# Fitting a nanobody to a phosphodiesterase

How do you grip a surface that mixes oily patches with charged and polar groups? Nonpolar side chains need a close fit, while polar ones need partners to replace the water they shed. That is the problem posed by this site, a stretch of helices and loops on a phosphodiesterase from unclassified Deltaproteobacteria.

The target sequence: MRILCIADIHGHLAPLQQVLAFGKMQGCTLVLAAGDLCFPGAEPLQTWKALMTVRAHCVQGVSDRALAVVDPDDLSAWDAQQEQRIERLRRTQQELGDVILERLQRLPTIFRMTLEDGGELLLVHGSPSDPSTAITHDMTDEEILPLLDDEGASVVVCGGGHVPFERQVESTRIVCAGSVGESPTPGVIHAAILDTSSAGVQVRIVQLVIGEKP

The starting binder, a 126-residue nanobody: EVQLLESGGGLVQAGDSLRLSCAASGRTDLLIAMGWFRQAPGKEREFVAAINLSRGITYYADSVKGRFTISRDNAKNTVYLQMNSLKPEDTAIYYCAANVFFNRRTVTDPNEWDYWGQGTQVTVSS

Backbone model:
Amino acid sequence: MRILCIADIHGHLAPLQQVLAFGKMQGCTLVLAAGDLCFPGAEPLQTWKALMTVRAHCVQGVSDRALAVVDPDDLSAWDAQQEQRIERLRRTQQELGDVILERLQRLPTIFRMTLEDGGELLLVHGSPSDPSTAITHDMTDEEILPLLDDEGASVVVCGGGHVPFERQVESTRIVCAGSVGESPTPGVIHAAILDTSSAGVQVRIVQLVIGEKP
Amino acid sequence: EVQLLESGGGLVQAGDSLRLSCAASGRTDLLIAMGWFRQAPGKEREFVAAINLSRGITYYADSVKGRFTISRDNAKNTVYLQMNSLKPEDTAIYYCAANVFFNRRTVTDPNEWDYWGQGTQVTVSS
């Protein structure tokens, strides 16, 4: 099986459309989305609809929960930049509407699947122990192990860190997909492709340039 | 609605210690992290420390590492800043902050914090 893993789309439709088209060209038959789907980018509704069209398995990220539960009237603005962020939250909630906001609130924090080799894959936003605590490339194994929460998974697919990487920590392969919409490298889309079989899992970290055609 | 109330500020001498408290009330179930910023006269607001409320992971500005300790009491919805070995450069208004969008990449950016207290003055004389 070939799996497209994405995360941290943040409501940026064009990068999402590009990485989904790439995944289709690569023969991916499953899409996993590790949260932070719709905020603060300019196209939250179209981003949600694109994910639903491809039947992506989505988990709840920090911004997904905040969209569902935060009242922008309760927030404090320190300066004009913070006021603009609050107004973008309000606009995003209005554009998505109550039905989609309820769907975001009900997203699971963990998605689980059995792999062809008998191992288990977890999809999470930050880490298995905590959606708000990301596993990052600059952590040691000793820092990562508590975040895995002794789940026993063979593969953990996660977002939240925005810098893509893969790493074996004891019995667990960690795959951080990076960010589709908000890479720390300007103009870049990050994703991962998993090839799964009875022999195990192979991981490719992929990088696309926004707007560049093959 | 979330409200944050700081306490524990005052006038101390260099080398002294001070403990700040921040009590959160209202919809505290929304909060992911709490922290402290400070602002000296004529300077920009700068990050001091933060704590993730679920796992207790802490973050510190380089200028306070080893001297300041942030801690939490989730039962009281309160965070503390223990400030040891205070210097005149630590003189500032200290603001408690909280957020529902915690992101360790931007923890030092005040624009990424959603709720703020009124501040408490800390003055360190030489």
């Amino acid at each position: 099986m070939r799996i497209l893993c994405i995360a941290d789309i943040h409501g940026h439709l064009a990068p999402l459309q590009q990485v989904l088209a790439f995944g289709k060209m690569q023969g991916c038959t499953l899409v996993l989305a590790a949260g932070d789907l719709c905020f603060p980018g300019a196209e939250p509704l179209q981003t949600w609809k694109a994910l639903m069209t491809v039947r992506a398995h989505c988990v709840q990220g920090v911004s997904d929960r905040a969209l569902a539960v935060v009242d922008p009237d309760d927030l404090s603005a320190w300066d004009a930049q913070q006021e603009q962020r609050i107004e973008r939250l309000r606009r995003t909630q209005q554009e998505l509407g109550d039905v989609i906001l309820e769907r975001l609130q009900r997203l699971p924090t963990i998605f689980r699947m059995t792999l062809e080799d008998g191992g288990e894959l977890l999809l999470v936003h930050g880490s298995p122990s905590d959606p708000s605590t990301a596993i990052t490339h600059d952590m040691t194994d000793e820092e990562i192990l508590p975040l895995l929460d002794d789940e026993g998974a063979s593969v953990v697919v996660c977002g939240g860190g925005h810098v893509p990487f893969e790493r074996q920590v004891e019995s667990t392969r960690i795959v951080c997909a990076g960010s589709v919409g908000e890479s720390p490298t300007p103009g870049v889309i990050h994703a991962a492709i998993l090839d799964t079989s009875s022999a195990g899992v192979q991981v490719r970290i992929v990088q696309l340039v926004i707007g560049e055609k093959p | 609605e979330v409200q944050l109330l700081e306490s524990g500020g005052g006038l101390v001498q260099a080398g002294d210690s001070l403990r700040l408290s921040c009590a959160a009330s209202g919809r505290t179930d929304l909060l992911i992290a709490m922290g402290w910023f400070r602002q000296a006269p004529g300077k920009e607001r700068e990050f001091v420390a933060a704590i993730n409320l679920s796992r207790g992971i802490t973050y510190y500005a380089d200028s306070v590492k080893g001297r300041f300790t942030i801690s939490r009491d989730n039962a009281k919805n309160t965070v503390y800043l223990q400030m040891n070995s205070l210097k005149p450069e630590d003189t500032a208004i200290y603001y408690c902050a909280a957020n529902v969008f915690f992101n360790r990449r931007t923890v030092t950016d005040p624009n990424e914090w959603d709720y703020w207290g009124q501040g408490t003055q800390v003055t360190v004389s030489s």

Every structure and outcome here comes from computer prediction, not from the lab. Numbering runs sequentially along each chain, without an antibody scheme. Each step alters the current lead, initially the starting nanobody, and is compared with it.

## Step 1: p.Trp113Ile

Does p.Trp113Ile, in the binder's CDR3 loop, do anything to binding? Yes, it is predicted to weaken it greatly. Trp113 makes a backbone hydrogen bond to the target's Gln82, whereas the variant cannot be placed reliably. Isoleucine has the same backbone, so the large ring may matter for shaping the loop.

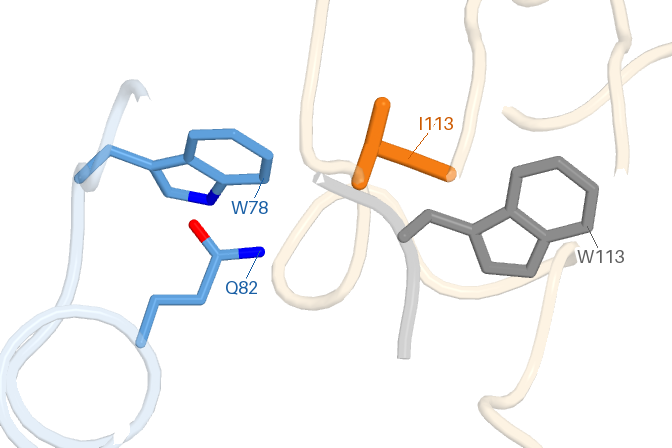
The p.Trp113Ile change beside target Trp78 and Gln82, with the old side chain gray, the new one orange and target residues blue. The close-ups each come from a single predicted structure, whose polar contacts are dashed; a bond that most other predictions lack is treated as absent in the text.

## Step 2: p.Arg104Thr

Would p.Arg104Thr, also in CDR3, bind better or worse? Better, the prediction says, and it becomes the current lead. Arginine packs against and hydrogen-bonds to the target's Thr136 and forms a salt bridge with Asp138. Threonine finds no lasting partner, and contacts elsewhere disappear too, so the contacts don't explain the gain.

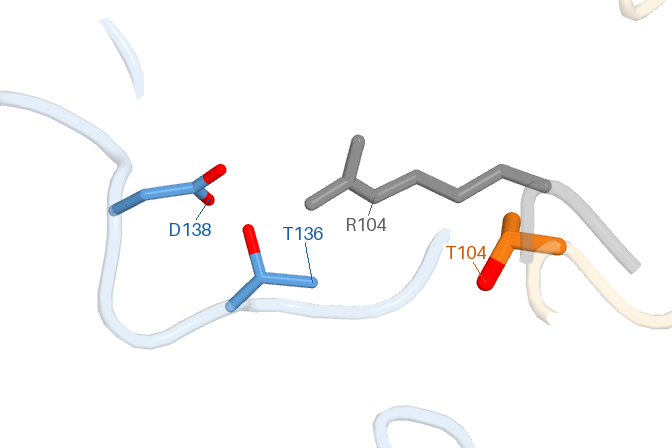
The p.Arg104Thr change near target Thr136 and Asp138.

## Step 3: p.Arg105Tyr and p.Asn111Gly

Would you expect p.Arg105Tyr with p.Asn111Gly, both in CDR3, to loosen the hold? No, the modelled hold tightens, and both carry forward. Tyr105 gives up arginine's hydrogen bond to the target's His162 but packs against both His162 and Pro184, ring-shaped partners that suit an aromatic. Gly111 only grazes the target, losing asparagine's hydrogen bonds to Gln81 and Arg85.

Elsewhere, salt bridges form from binder Arg55 to target Asp149 and from binder Asp114 to target Arg85. Neither change can claim the credit alone.

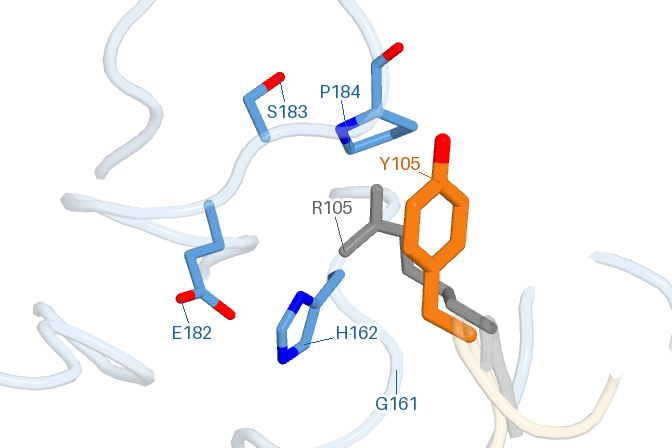
The p.Arg105Tyr change with target His162, Pro184 and their neighbors.

## Step 4: p.Arg55Leu

Does p.Arg55Leu, in CDR2, improve affinity? No, predicted affinity drops. Leucine keeps arginine's packing on the target's Thr133 and adds Asp130, but cannot form the salt bridge with Asp149. This acidic patch probably prefers a positive charge.

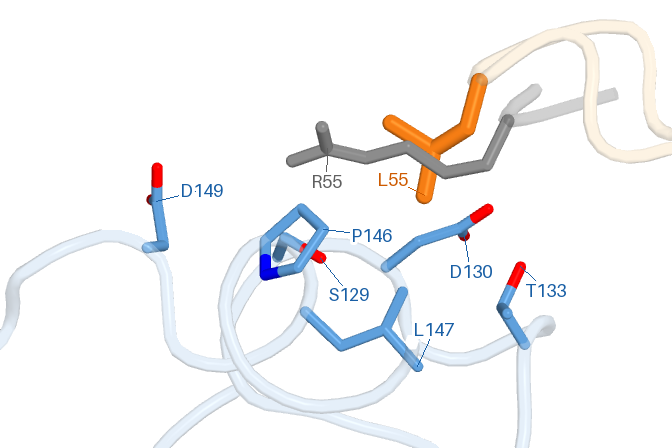
The p.Arg55Leu change among target Asp130, Thr133 and Asp149.

## Step 5: p.Arg55Ser and p.Val100Phe

Would p.Arg55Ser in CDR2 with p.Val100Phe in CDR3 be preferred for engaging the target? No, the current lead is predicted to bind far better. Ser55 hydrogen-bonds to the target's Thr133 but forfeits the Asp149 salt bridge. Phe100 extends valine's contact with target Val70 to Ala66, Leu75 and Leu89, while binder Asp114 loses its backbone bond to target Ser76. The ring may crowd the interface, though either change could be responsible.

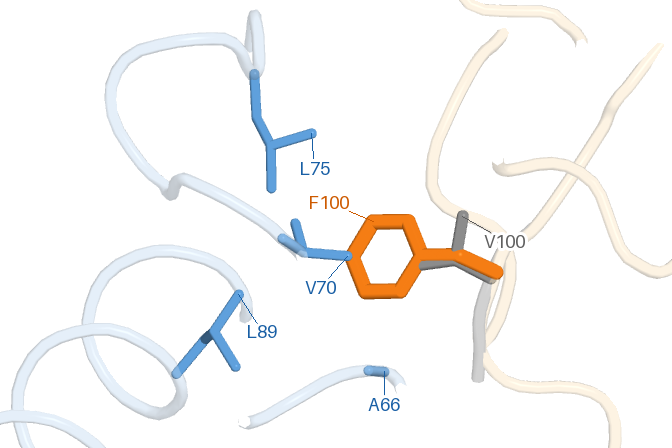
The p.Val100Phe change among target Ala66, Val70, Leu75 and Leu89.

## Step 6: p.Thr104Glu

Can we make p.Thr104Glu in CDR3 without losing binding? No, binding is expected to fall. Threonine brushes the target's Ala134, Gly160 and Gly161, and glutamate is just as loosely engaged with Ala134 and Thr136. Binder Arg55 also loses its salt bridge. Since threonine outdoes both arginine and glutamate, this position may favor something small and neutral.

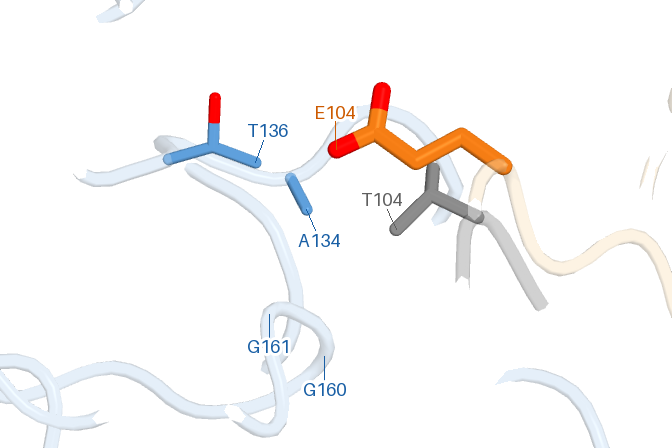
The p.Thr104Glu change near target Ala134, Thr136, Gly160 and Gly161.

## Step 7: p.Tyr105Phe

Does p.Tyr105Phe in CDR3 affect binding at all? Yes, it weakens the computed binding. The ring stays on the target's Pro184 but trades His162 for Gly161, and binder Arg55 again loses its salt bridge. Tyrosine's hydroxyl has no evident hydrogen bond to the target, but it may help orient the ring.

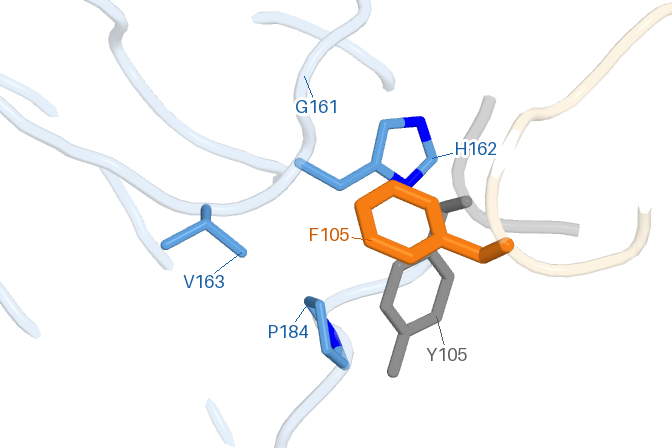
The p.Tyr105Phe change beside target Gly161, His162 and Pro184.

## Step 8: p.Phe102Tyr

Would p.Phe102Tyr in CDR3 bind better or worse than the current lead? Worse, according to the prediction. Both rings merely skim the target's Val62 and Ser132, so the contacts offer no explanation. Perhaps the added hydroxyl sheds water without finding a partner.

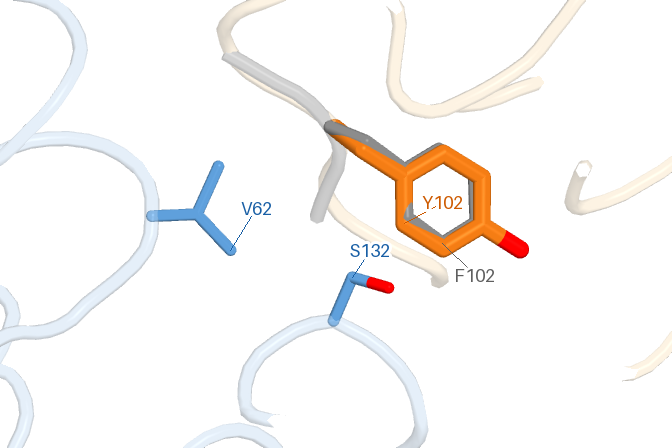
The p.Phe102Tyr change near target Val62 and Ser132.

## Step 9: p.Val100Leu

Should p.Val100Leu in CDR3 loosen the hold? Yes, the predicted hold is much looser. Valine rests against the target's Val70, but leucine yields no dependable binding arrangement. Both are hydrophobic, which suggests that size and branching matter here.

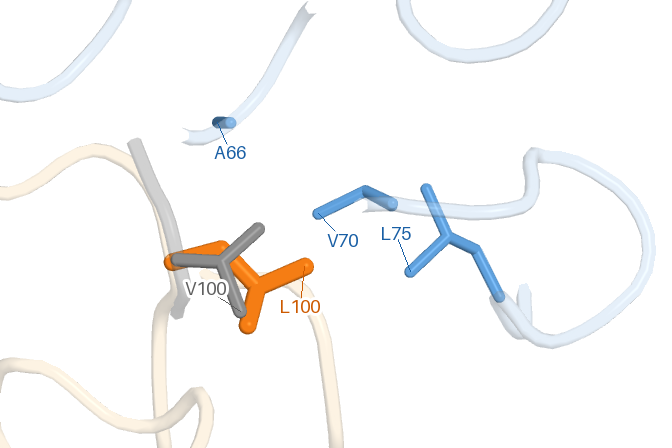
The p.Val100Leu change beside target Ala66, Val70 and Leu75.

## Step 10: p.Arg27Ser and p.Asn103His

Does p.Arg27Ser in CDR1 with p.Asn103His in CDR3 raise affinity? No, computed affinity falls sharply. Neither residue at binder position 27 touches the target consistently. At 103, asparagine's hydrogen bond to target His162 gives way to one from histidine to Asp36. With both changed together, we cannot blame that swap.

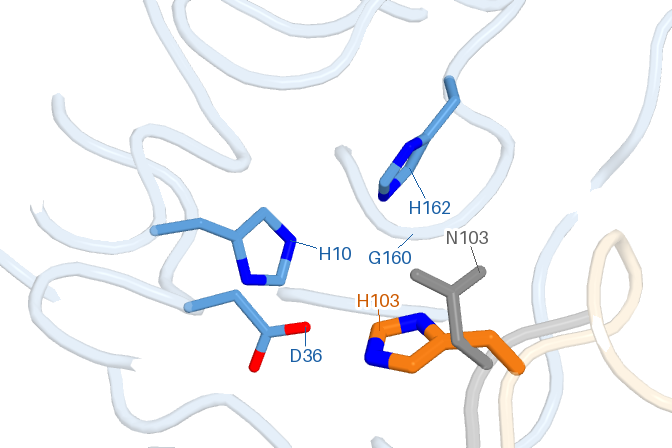
The p.Asn103His change among target His10, Asp36, Gly160 and His162.

## Step 11: p.Arg27Leu

Would p.Arg27Leu in CDR1 be the better choice for engaging the target? No, the current lead is far ahead in predicted binding. Leucine, like arginine, makes no stable target contact. The distant salt bridge from binder Arg55 disappears, but that also happens in milder setbacks, so the size of this one is unexplained.

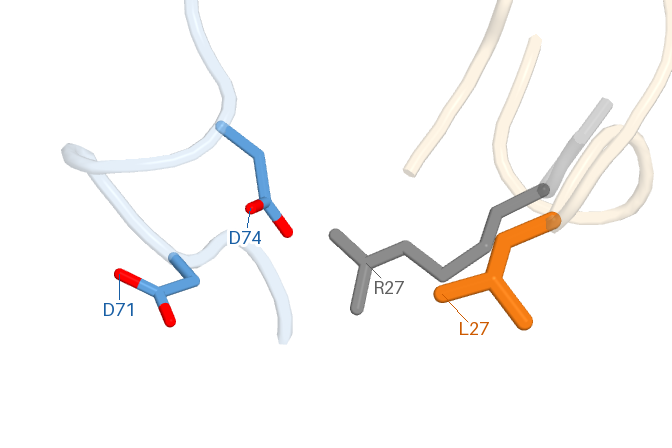
The p.Arg27Leu change with target Asp71 and Asp74.

## Step 12: p.Val100Met and p.Gly111Glu

Can we combine p.Val100Met and p.Gly111Glu in CDR3 without losing binding? No, a large loss is predicted. In the current lead, Val100 meets the target's Val70 and Gly111 skims Gln81, Gln82 and Arg85. The variant has no trustworthy placement. Glutamate's part is unknown, but the result fits the poor showing of other larger residues at 100.

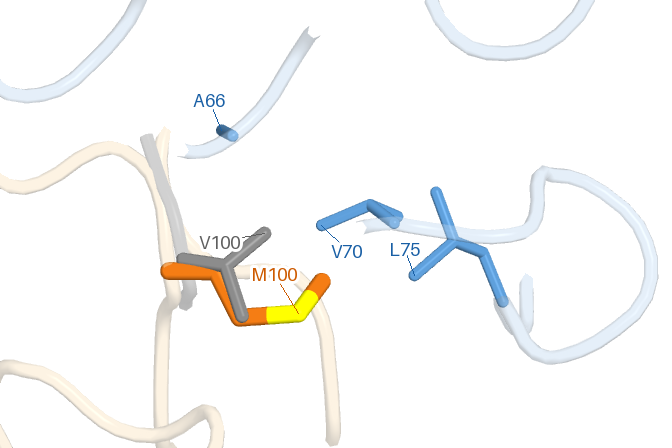
The p.Val100Met change beside target Ala66, Val70 and Leu75.

## Step 13: p.Phe101Asp

Does p.Phe101Asp in CDR3 make any difference? Yes, modelled binding is far weaker. Phenylalanine nestles among the target's Phe39, Ser63, Ala66 and Leu89, while the aspartate variant cannot be positioned with confidence. A short, charged side chain probably leaves this largely nonpolar pocket unfilled and is costly to bury.

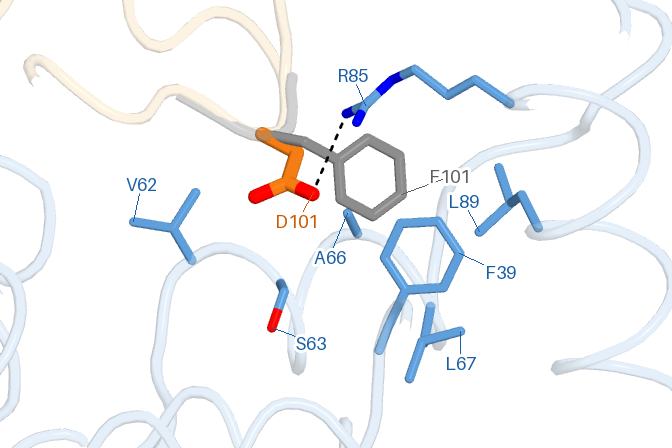
The p.Phe101Asp change amid target Phe39, Ser63, Ala66 and Leu89.

## Step 14: p.Arg27Ala

Would p.Arg27Ala in CDR1 bind better or worse? Much worse, by prediction. Alanine has no regular target contact either, and binder Arg55 loses its salt bridge. Every design lacking Arg27 fares badly, and direct contacts don't say why. Arginine might support the loop's shape or offer longer-range attraction to the target's Asp71 and Asp74.

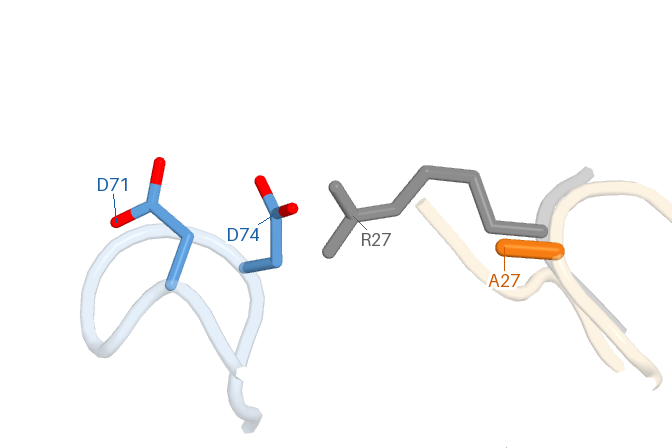
The p.Arg27Ala change with target Asp71 and Asp74.

## Step 15: p.Gly111His

Would you expect p.Gly111His in CDR3 to loosen the hold? No, it is predicted to tighten it, giving a new current lead. Where glycine hardly reaches the target, histidine packs against Trp78 and Gln81 and hydrogen-bonds to Asp79 and Gln81. Binder Trp113 also regains its backbone bond to target Gln82. A polar ring seems well matched to this aromatic and polar patch.

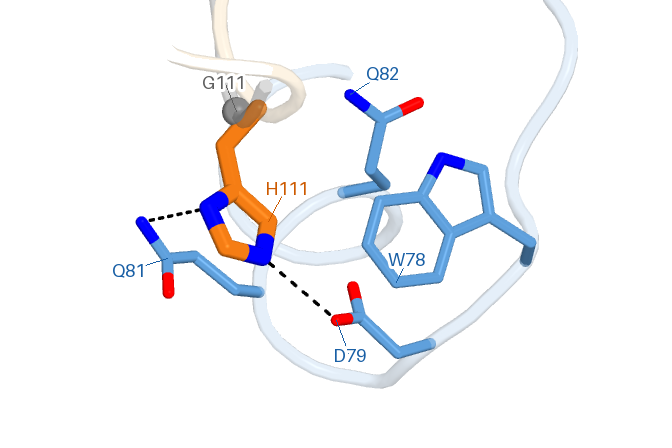
The p.Gly111His change among target Trp78, Asp79, Gln81 and Gln82.

## Step 16: p.Arg55Leu and p.Thr104Glu

Does pairing p.Arg55Leu in CDR2 with p.Thr104Glu in CDR3 improve affinity? No, expected affinity declines, as it does for each alone in the earlier lead. Leu55 lies against the target's Asp130 and Thr133 but loses Leu147 and the Asp149 salt bridge. Glu104, like threonine, makes only glancing contact. Binder His111 also loses its hydrogen bond to target Gln81.

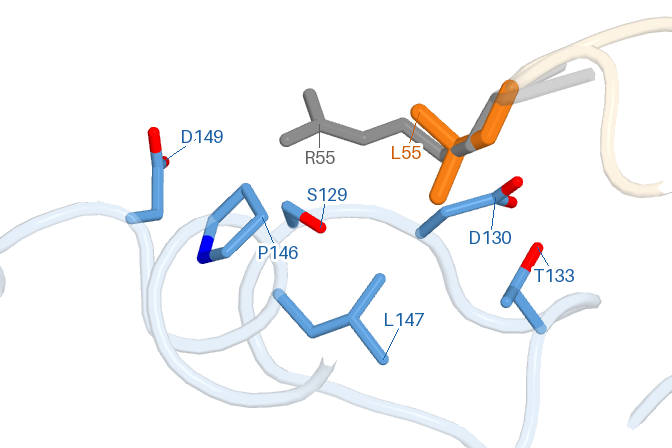
The p.Arg55Leu change among target Asp130, Thr133, Leu147 and Asp149.

## What this target wants

The best design comes from step 15 and carries p.Arg104Thr, p.Arg105Tyr and p.Asn111His relative to the start. It is predicted to bind far better than the starting nanobody, with moderate confidence in the modelled interface.

Its sequence: EVQLLESGGGLVQAGDSLRLSCAASGRTDLLIAMGWFRQAPGKEREFVAAINLSRGITYYADSVKGRFTISRDNAKNTVYLQMNSLKPEDTAIYYCAANVFFNTYTVTDPHEWDYWGQGTQVTVSS

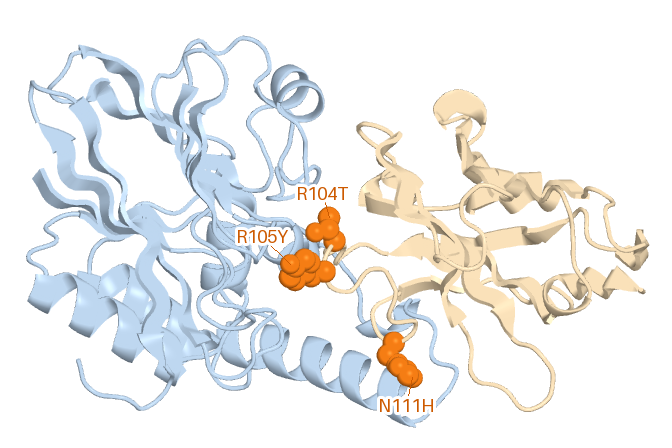
The final complex, with the target pale blue, the binder pale orange and side chains that differ from the start as orange spheres.

The predictions favor an interface carried mainly by CDR3. They put compact Val100 against the target's Val70, aromatic Phe101 in the pocket by Phe39 and Leu89, Tyr105 against His162 and Pro184, and polar His111 beside Trp78, Asp79 and Gln81. Charges pair up too, with binder Arg55 meeting target Asp149, and binder Glu112 and Asp114 meeting target Arg85, though those two acids are never varied.

The predictions also favor small, neutral Thr104 and keeping the binder's Arg27, Phe102 and Trp113, although their side chains show little direct contact. They argue against extra bulk at 100, an acid at 101 or 104, removing the charge at 55, and swapping phenylalanine and tyrosine at 102 or 105.